Designing a nanobody against 7,8-dihydroneopterin aldolase

Target, 7,8-dihydroneopterin aldolase from Lentisphaerota (possibly a single domain): MDKIFIRNLELRTIIGLYEQERTAKQALIFNLELHGDFSRAGRTDTLDHSVNYREVEEKVIALVESSSFRLLEALAEAVATLCLSFEEVSSVKVMIDKPAAALRADSIALEIERHR

Starting nanobody, numbered sequentially along the chain: EVQLVESGGGLVQPGGSLRLSCAASGFTSDFFYMAWFRQAPGKEREGVSGITNFLGMTYYADSVKGRFTISSDNAKNTVYLQMNSLRPEDTAVYYCARSERVFLYDFDESDFDYWGKGTLVTVSS

Folding the sequences together gives this model.
Amino acid sequence: MDKIFIRNLELRTIIGLYEQERTAKQALIFNLELHGDFSRAGRTDTLDHSVNYREVEEKVIALVESSSFRLLEALAEAVATLCLSFEEVSSVKVMIDKPAAALRADSIALEIERHR
Amino acid sequence: EVQLVESGGGLVQPGGSLRLSCAASGFTSDFFYMAWFRQAPGKEREGVSGITNFLGMTYYADSVKGRFTISSDNAKNTVYLQMNSLRPEDTAVYYCARSERVFLYDFDESDFDYWGKGTLVTVSS
């Protein structure tokens, strides 16, 4: 499986259970791996059999910035579902860092992997 | 101009079924949440069911789980509520509502920006 990485995408959204988290956006850092077979696009120098990673990024930004999930798990599921809606993506790995959740660590992060 | 239009209400006997439709027009958001609310005579309006567009993530109030099914047809910009095994206590005006936010938890009126005019459902012998 070939991979396209969208690295260190910083987005702000409402996330968390606490009252102050429900009213103010927090920064989250996303790392996405889009998995697929992109060999045909590579051989033909055409986008027809690859994923439009710009469109994926644009839609992920729109989804996350309009969201107000309580749990990182729910947000990650939504992002994974969106990525898999691109038919060229056969599986996706989504990692979300929530720095504000950490006490003495750099961040608390969740990583999930979902398959078509 | 943005608009939500409900249809499909009517009179039905207990145990019967109805399908409500909510047609949306004029909206441009990529991601949004659609919901059905209902208001019975003398009661406050309550959330019934909701769905994220595109993602297919759904919510149901406990009182309707297993009997009602929400779905969407994104090509028609329409959300449906299939109501089965209807009871007299389901009698209400049903409202379609839309939020420009995406969420999964239960919700109330203040979460929604746009509302339809409602369609009456009467469940009676």

Every structure and binding effect described here was predicted by computation, and none was measured.

Step 1. The model suggested that D30Q in CDR1 and Y105L in CDR3 left affinity lower than before. The swaps removed a negative charge and an aromatic ring from the binder. Neither the starting design nor the variant could be placed reliably on the target, so no contacts explained the drop. The start remained the parent sequence.

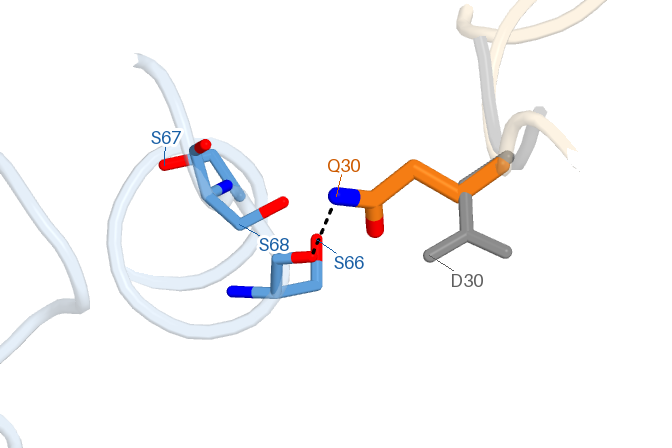
D30Q near target S66, S67 and S68, with the old binder laid onto the new pose, the old side chain gray, the new one orange and target residues blue. In every panel, a dashed line is a polar contact in that particular model; a bond that most other predictions lack is treated as absent in the text.

Step 2. In a word, the prediction for R101A with D108S was worse. Both swaps replaced charged CDR3 residues with small neutral ones. The binder again lacked a dependable pose, leaving the cause unknown, and both were discarded.

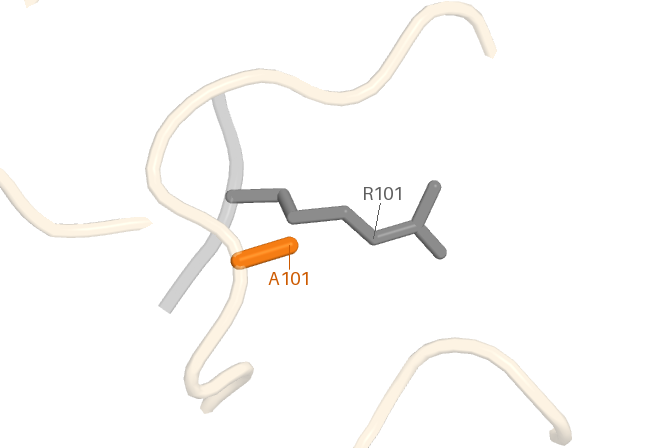
R101A, with the old binder laid onto the new pose and no target residue near enough to draw.

Step 3. When the binder carried T52M in CDR2 and F103G in CDR3, its predicted affinity rose. A credible pose now emerged, with M52 packed against target F69 and the backbone of G103 hydrogen-bonded to target S68, both in one target loop. Methionine's flexible, nonpolar chain suits an aromatic neighbor, and shedding the ring at 103 may have let CDR3 approach. Neither swap could be credited alone, and both entered the parent sequence.

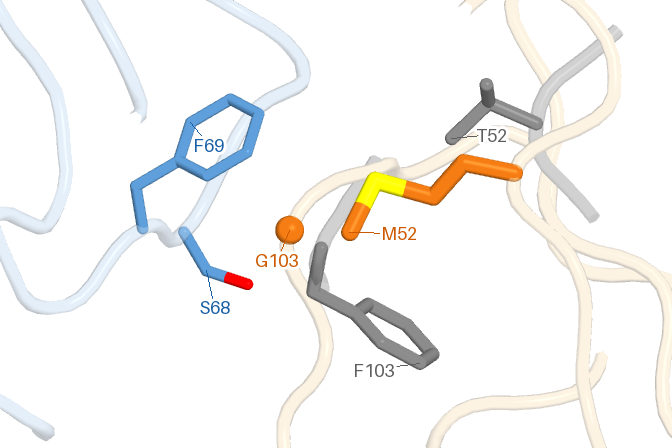
F103G and T52M with target S68 and F69.

Step 4. With L104T in CDR3, modelled binding was comparable. The leucine had only grazed target S68, whereas the threonine rested against target R70. Meanwhile binder Y105 lost its packing on R70, F54 left target T81, and V102 lost a backbone hydrogen bond to S68. Gain and losses may have offset each other, and L104 stayed.

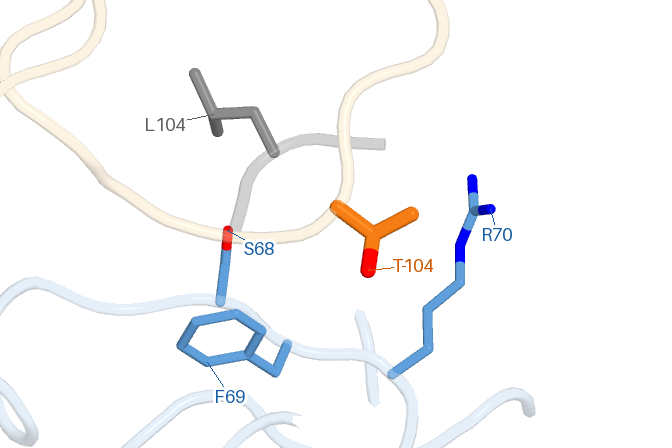
L104T with target S68, F69 and R70.

Step 5. Predicted affinity after E100I and R101W: sharply reduced. In the parent's CDR3, E100 had brushed target S66 and R101 had packed against it. The variant had no reliable pose. A bulky tryptophan might have crowded this helical serine, but the loss of E100 could equally have been responsible. Neither swap was kept.

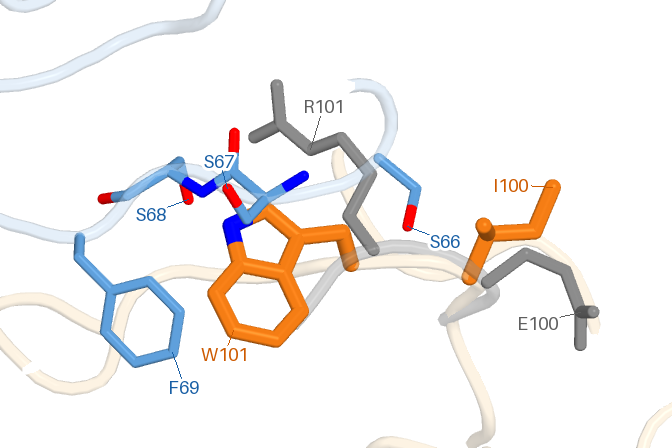
R101W and E100I near target S66 to F69, with the variant laid onto the earlier design's pose.

Step 6. The model suggested that G103S alone weakened binding. The glycine's backbone had hydrogen-bonded to target S68, and with serine the whole pose became uncertain. Serine permits fewer backbone conformations and may have disturbed this CDR3 without supplying a useful contact in return, although the contacts could not confirm that. G103 was retained.

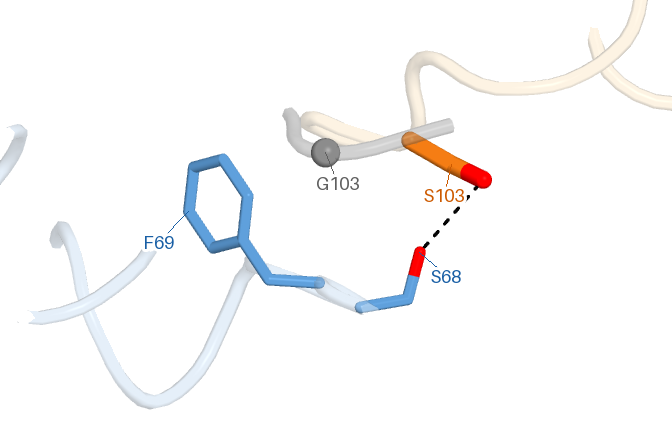
G103S with target S68 and F69.

Step 7. The one-word forecast for F54I in CDR2 was better. The phenylalanine had lain against target T81, L82 and S85, whereas the isoleucine settled on L63, A78 and T81, all in helices. Binder L55 traded target T81 for E77, and binder F31 lost its contact with target A62. The compact, branched side chain probably fitted this largely nonpolar patch better than a flat ring. I54 joined the parent sequence.

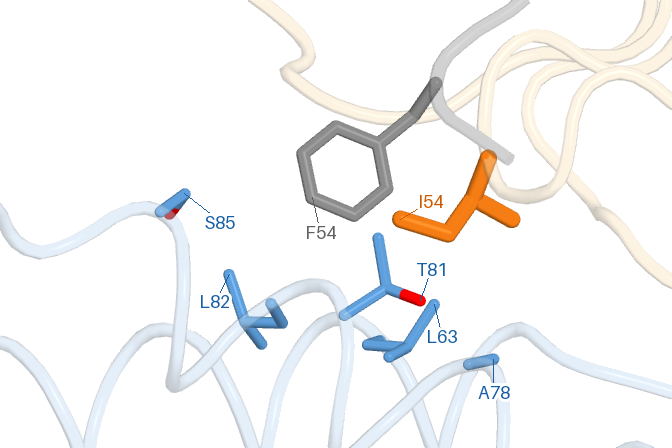
F54I with target L63, A78, T81, L82 and S85.

Step 8. Once the binder carried I54L and L104F, its expected affinity fell. L54 made no lasting contact, giving up the isoleucine's hold on target L63, A78 and T81. F104 went beyond the old light touch on target S68, pairing backbones with it and packing against R70, but binder Y105 lost its own packing there. Leucine branches farther from the backbone than isoleucine, so shape may have mattered at 54, though the swaps were not separated. Both were dropped.

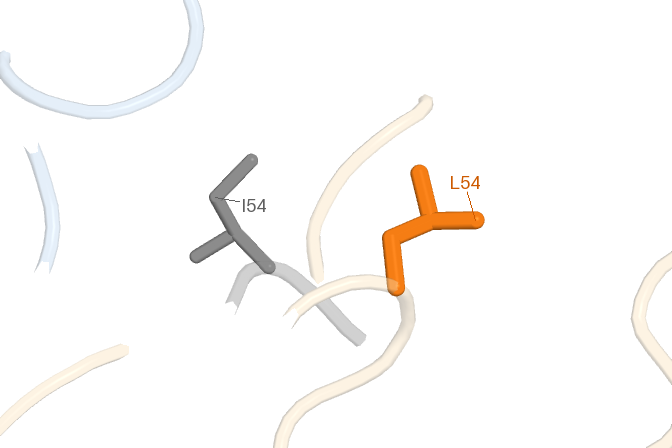
I54L, with the old binder laid onto the new pose and no target residue within drawing range.

Step 9. With V102I and G103N in CDR3, binding was predicted to be better. I102 kept the valine's packing on target S67 and F69 and its backbone pairing with S66, and added packing on L63 and S66, while losing the hydrogen bonds to S68. N103 took up that role: where glycine had by then only skimmed S68 and F69, asparagine packed against both and hydrogen-bonded to the side chain and backbone of S68. Its amide, both donor and acceptor, plausibly reached partners that serine at 103 had not. Binder L55 shifted from target A78 to F69, and the salt bridge from binder D30 to target K59 was lost. Both swaps were carried forward.

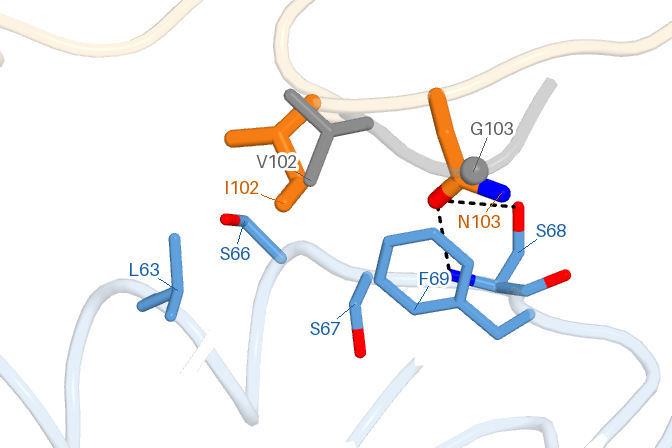
V102I and G103N with target L63 and S66 to F69.

Step 10. Computed affinity after D30A and F31P: greatly reduced. In CDR1, D30 had been only marginally in touch with target K59, while F31 had packed against target L82. No trustworthy pose survived. Proline both removed the aromatic ring and constrained the backbone, making it a plausible culprit, but D30A could not be cleared. The parent sequence stood.

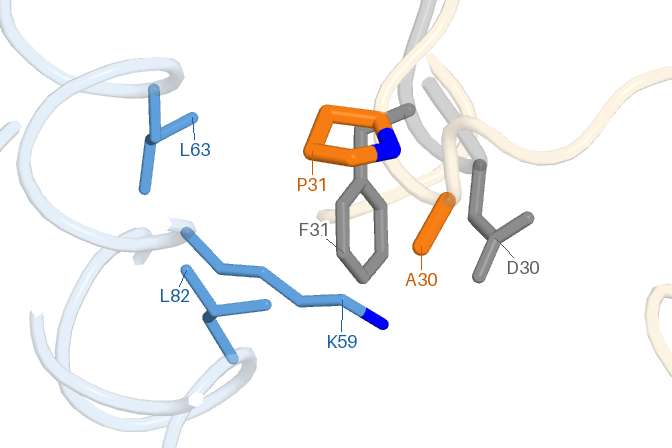
F31P and D30A with target K59, L63 and L82.

Step 11. The model suggested that M57Y in CDR2, together with N103G, lowered affinity. M57 had made no consistent contact, and the tyrosine merely grazed target A74. G103 kept a backbone hydrogen bond to target S68 but lost the asparagine's other bonds and packing. Binder I102 gained backbone pairing with S68 while losing its packing on S66, the D30 salt bridge to target K59 returned, and L55 regained target A78. These gains apparently did not make up for the losses, and neither swap was adopted.

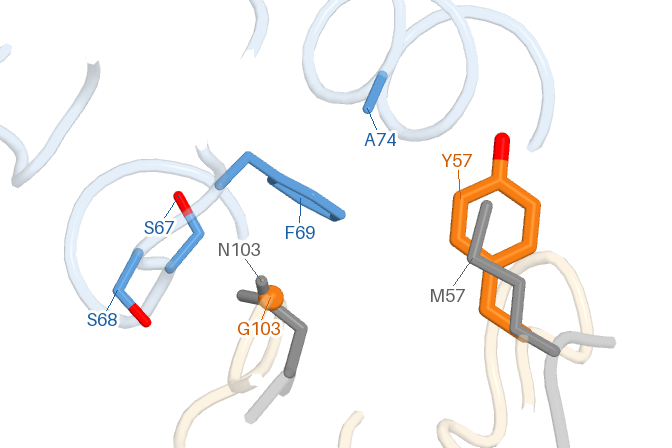
N103G and M57Y with target S67, S68, F69 and A74.

Step 12. Summed up briefly, the prediction for L55Y with R101K was much worse. Binder L55 had packed against target F69 and E77, while R101 had lightly touched target S66 and S68. The variant could not be positioned with confidence. Since lysine preserved the charge at 101, the larger tyrosine between target loop and helix was the likelier problem, though this was not tested alone. Both were set aside.

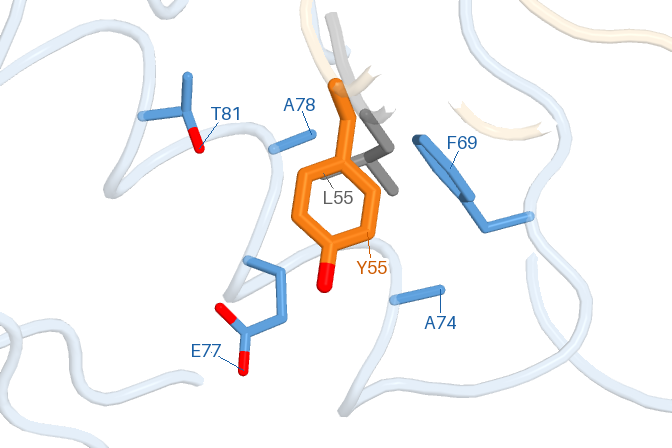
L55Y with target F69, A74, E77, A78 and T81.

Step 13. When the current parent carried L104T, its predicted affinity fell. Neither leucine nor threonine held a stable contact with the target, so the contacts offered no explanation. The same swap had been neutral in step 4, showing that an effect could depend on the surrounding sequence. L104 remained.

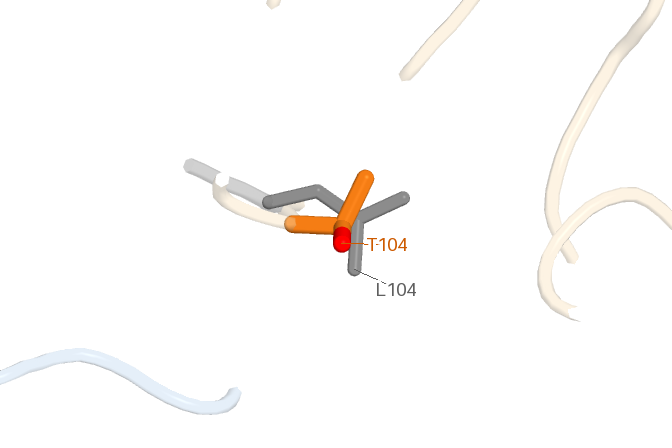
L104T, with no target residue close enough to show.

Step 14. With F31A and I54L, modelled binding was far poorer. Binder F31 had rested on target L82, and I54 on target L63, A78 and T81, but the variant had no convincing pose. Both swaps altered side chains facing the helices. The result echoed steps 8 and 10 and hinted that this nonpolar packing anchored the binder, without isolating either position. Neither swap was kept.

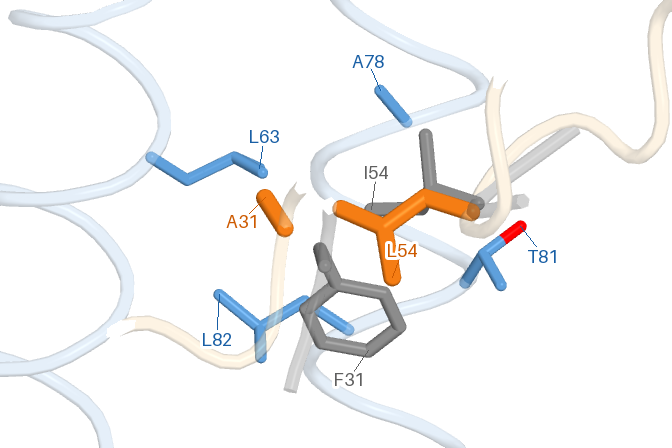
I54L and F31A near target L63, A78, T81 and L82, with the variant laid onto the earlier design's pose.

Step 15. Predicted affinity after R101L and F107L in CDR3: improved. The arginine had only brushed target S66 and S68, whereas L101 packed against S66. Position 107 had no persistent target contact before or after. Binder D30 recovered its salt bridge with target K59 and L55 regained target A78, while I54 lost target L63. A medium-sized nonpolar side chain may have sat more snugly on S66, but an indirect effect of L107 remained possible. Both entered the parent sequence.

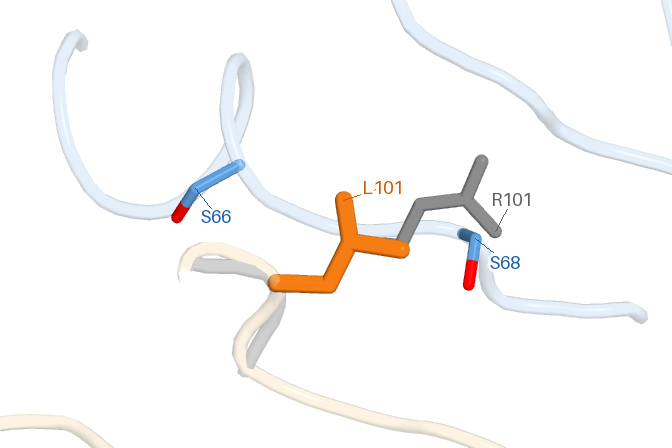
R101L with target S66 and S68.

Step 16. The model suggested that N103G with Y105G left affinity far lower than before. The asparagine's hydrogen bonds and packing gave way to glancing contacts with target S68, F69 and R70. Y105 had packed against R70 and hydrogen-bonded to its backbone, and glycine did neither. Binder I102 gained hydrogen bonds to S68 but lost its packing on target L63, S66 and S67. Stripping both side chains probably loosened CDR3 as a whole, and the swaps were rejected.

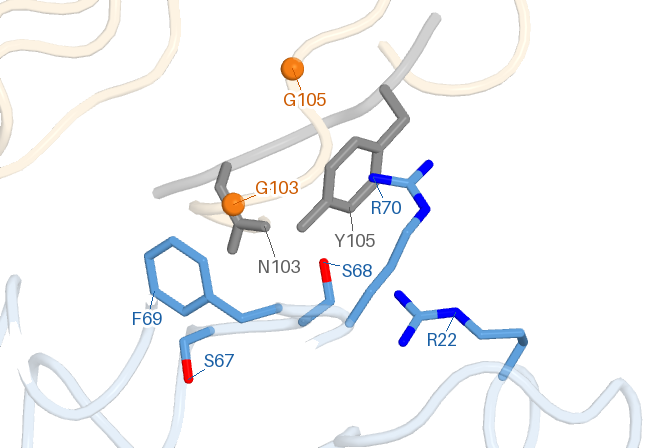
N103G and Y105G with target R22 and S67 to R70.

The best design was the one from step 15, differing from the start by T52M, F54I, R101L, V102I, F103N and F107L. It was predicted to bind far better than the start, with moderate confidence in its interface.

Final sequence: EVQLVESGGGLVQPGGSLRLSCAASGFTSDFFYMAWFRQAPGKEREGVSGIMNILGMTYYADSVKGRFTISSDNAKNTVYLQMNSLRPEDTAVYYCARSELINLYDLDESDFDYWGKGTLVTVSS

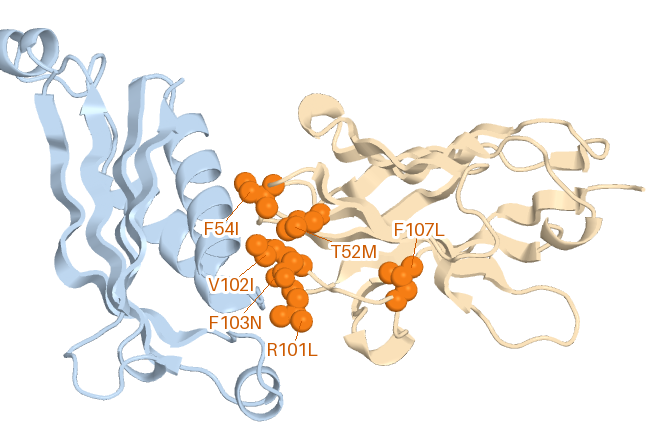
The whole final complex, with the target pale blue, the binder pale orange and side chains that differ from the start as orange spheres.

The predictions favored nonpolar packing on the target's helices and around F69. On the binder, this meant an aromatic F31 against target L63 and L82, a branched I54 against A78 and T81, L55 across F69, E77 and A78, and M52 on F69. The acidic D30 paired with target K59, although that bridge came and went and was absent from one improved design.

Along target S66 to R70, the predictions favored a CDR3 combining packing with hydrogen bonds: aliphatic L101 on S66, I102 spanning L63, S66, S67 and F69 while pairing with the S66 backbone, the N103 amide at S68, and the Y105 ring on R70.

They disfavored serine at binder position 103 and, in the later parent, threonine at 104. With less certainty, because these came in paired swaps, they also argued against removing the ring at 31 or 105, leucine at 54, tyrosine at 55, tryptophan at 101, and returning N103 to glycine.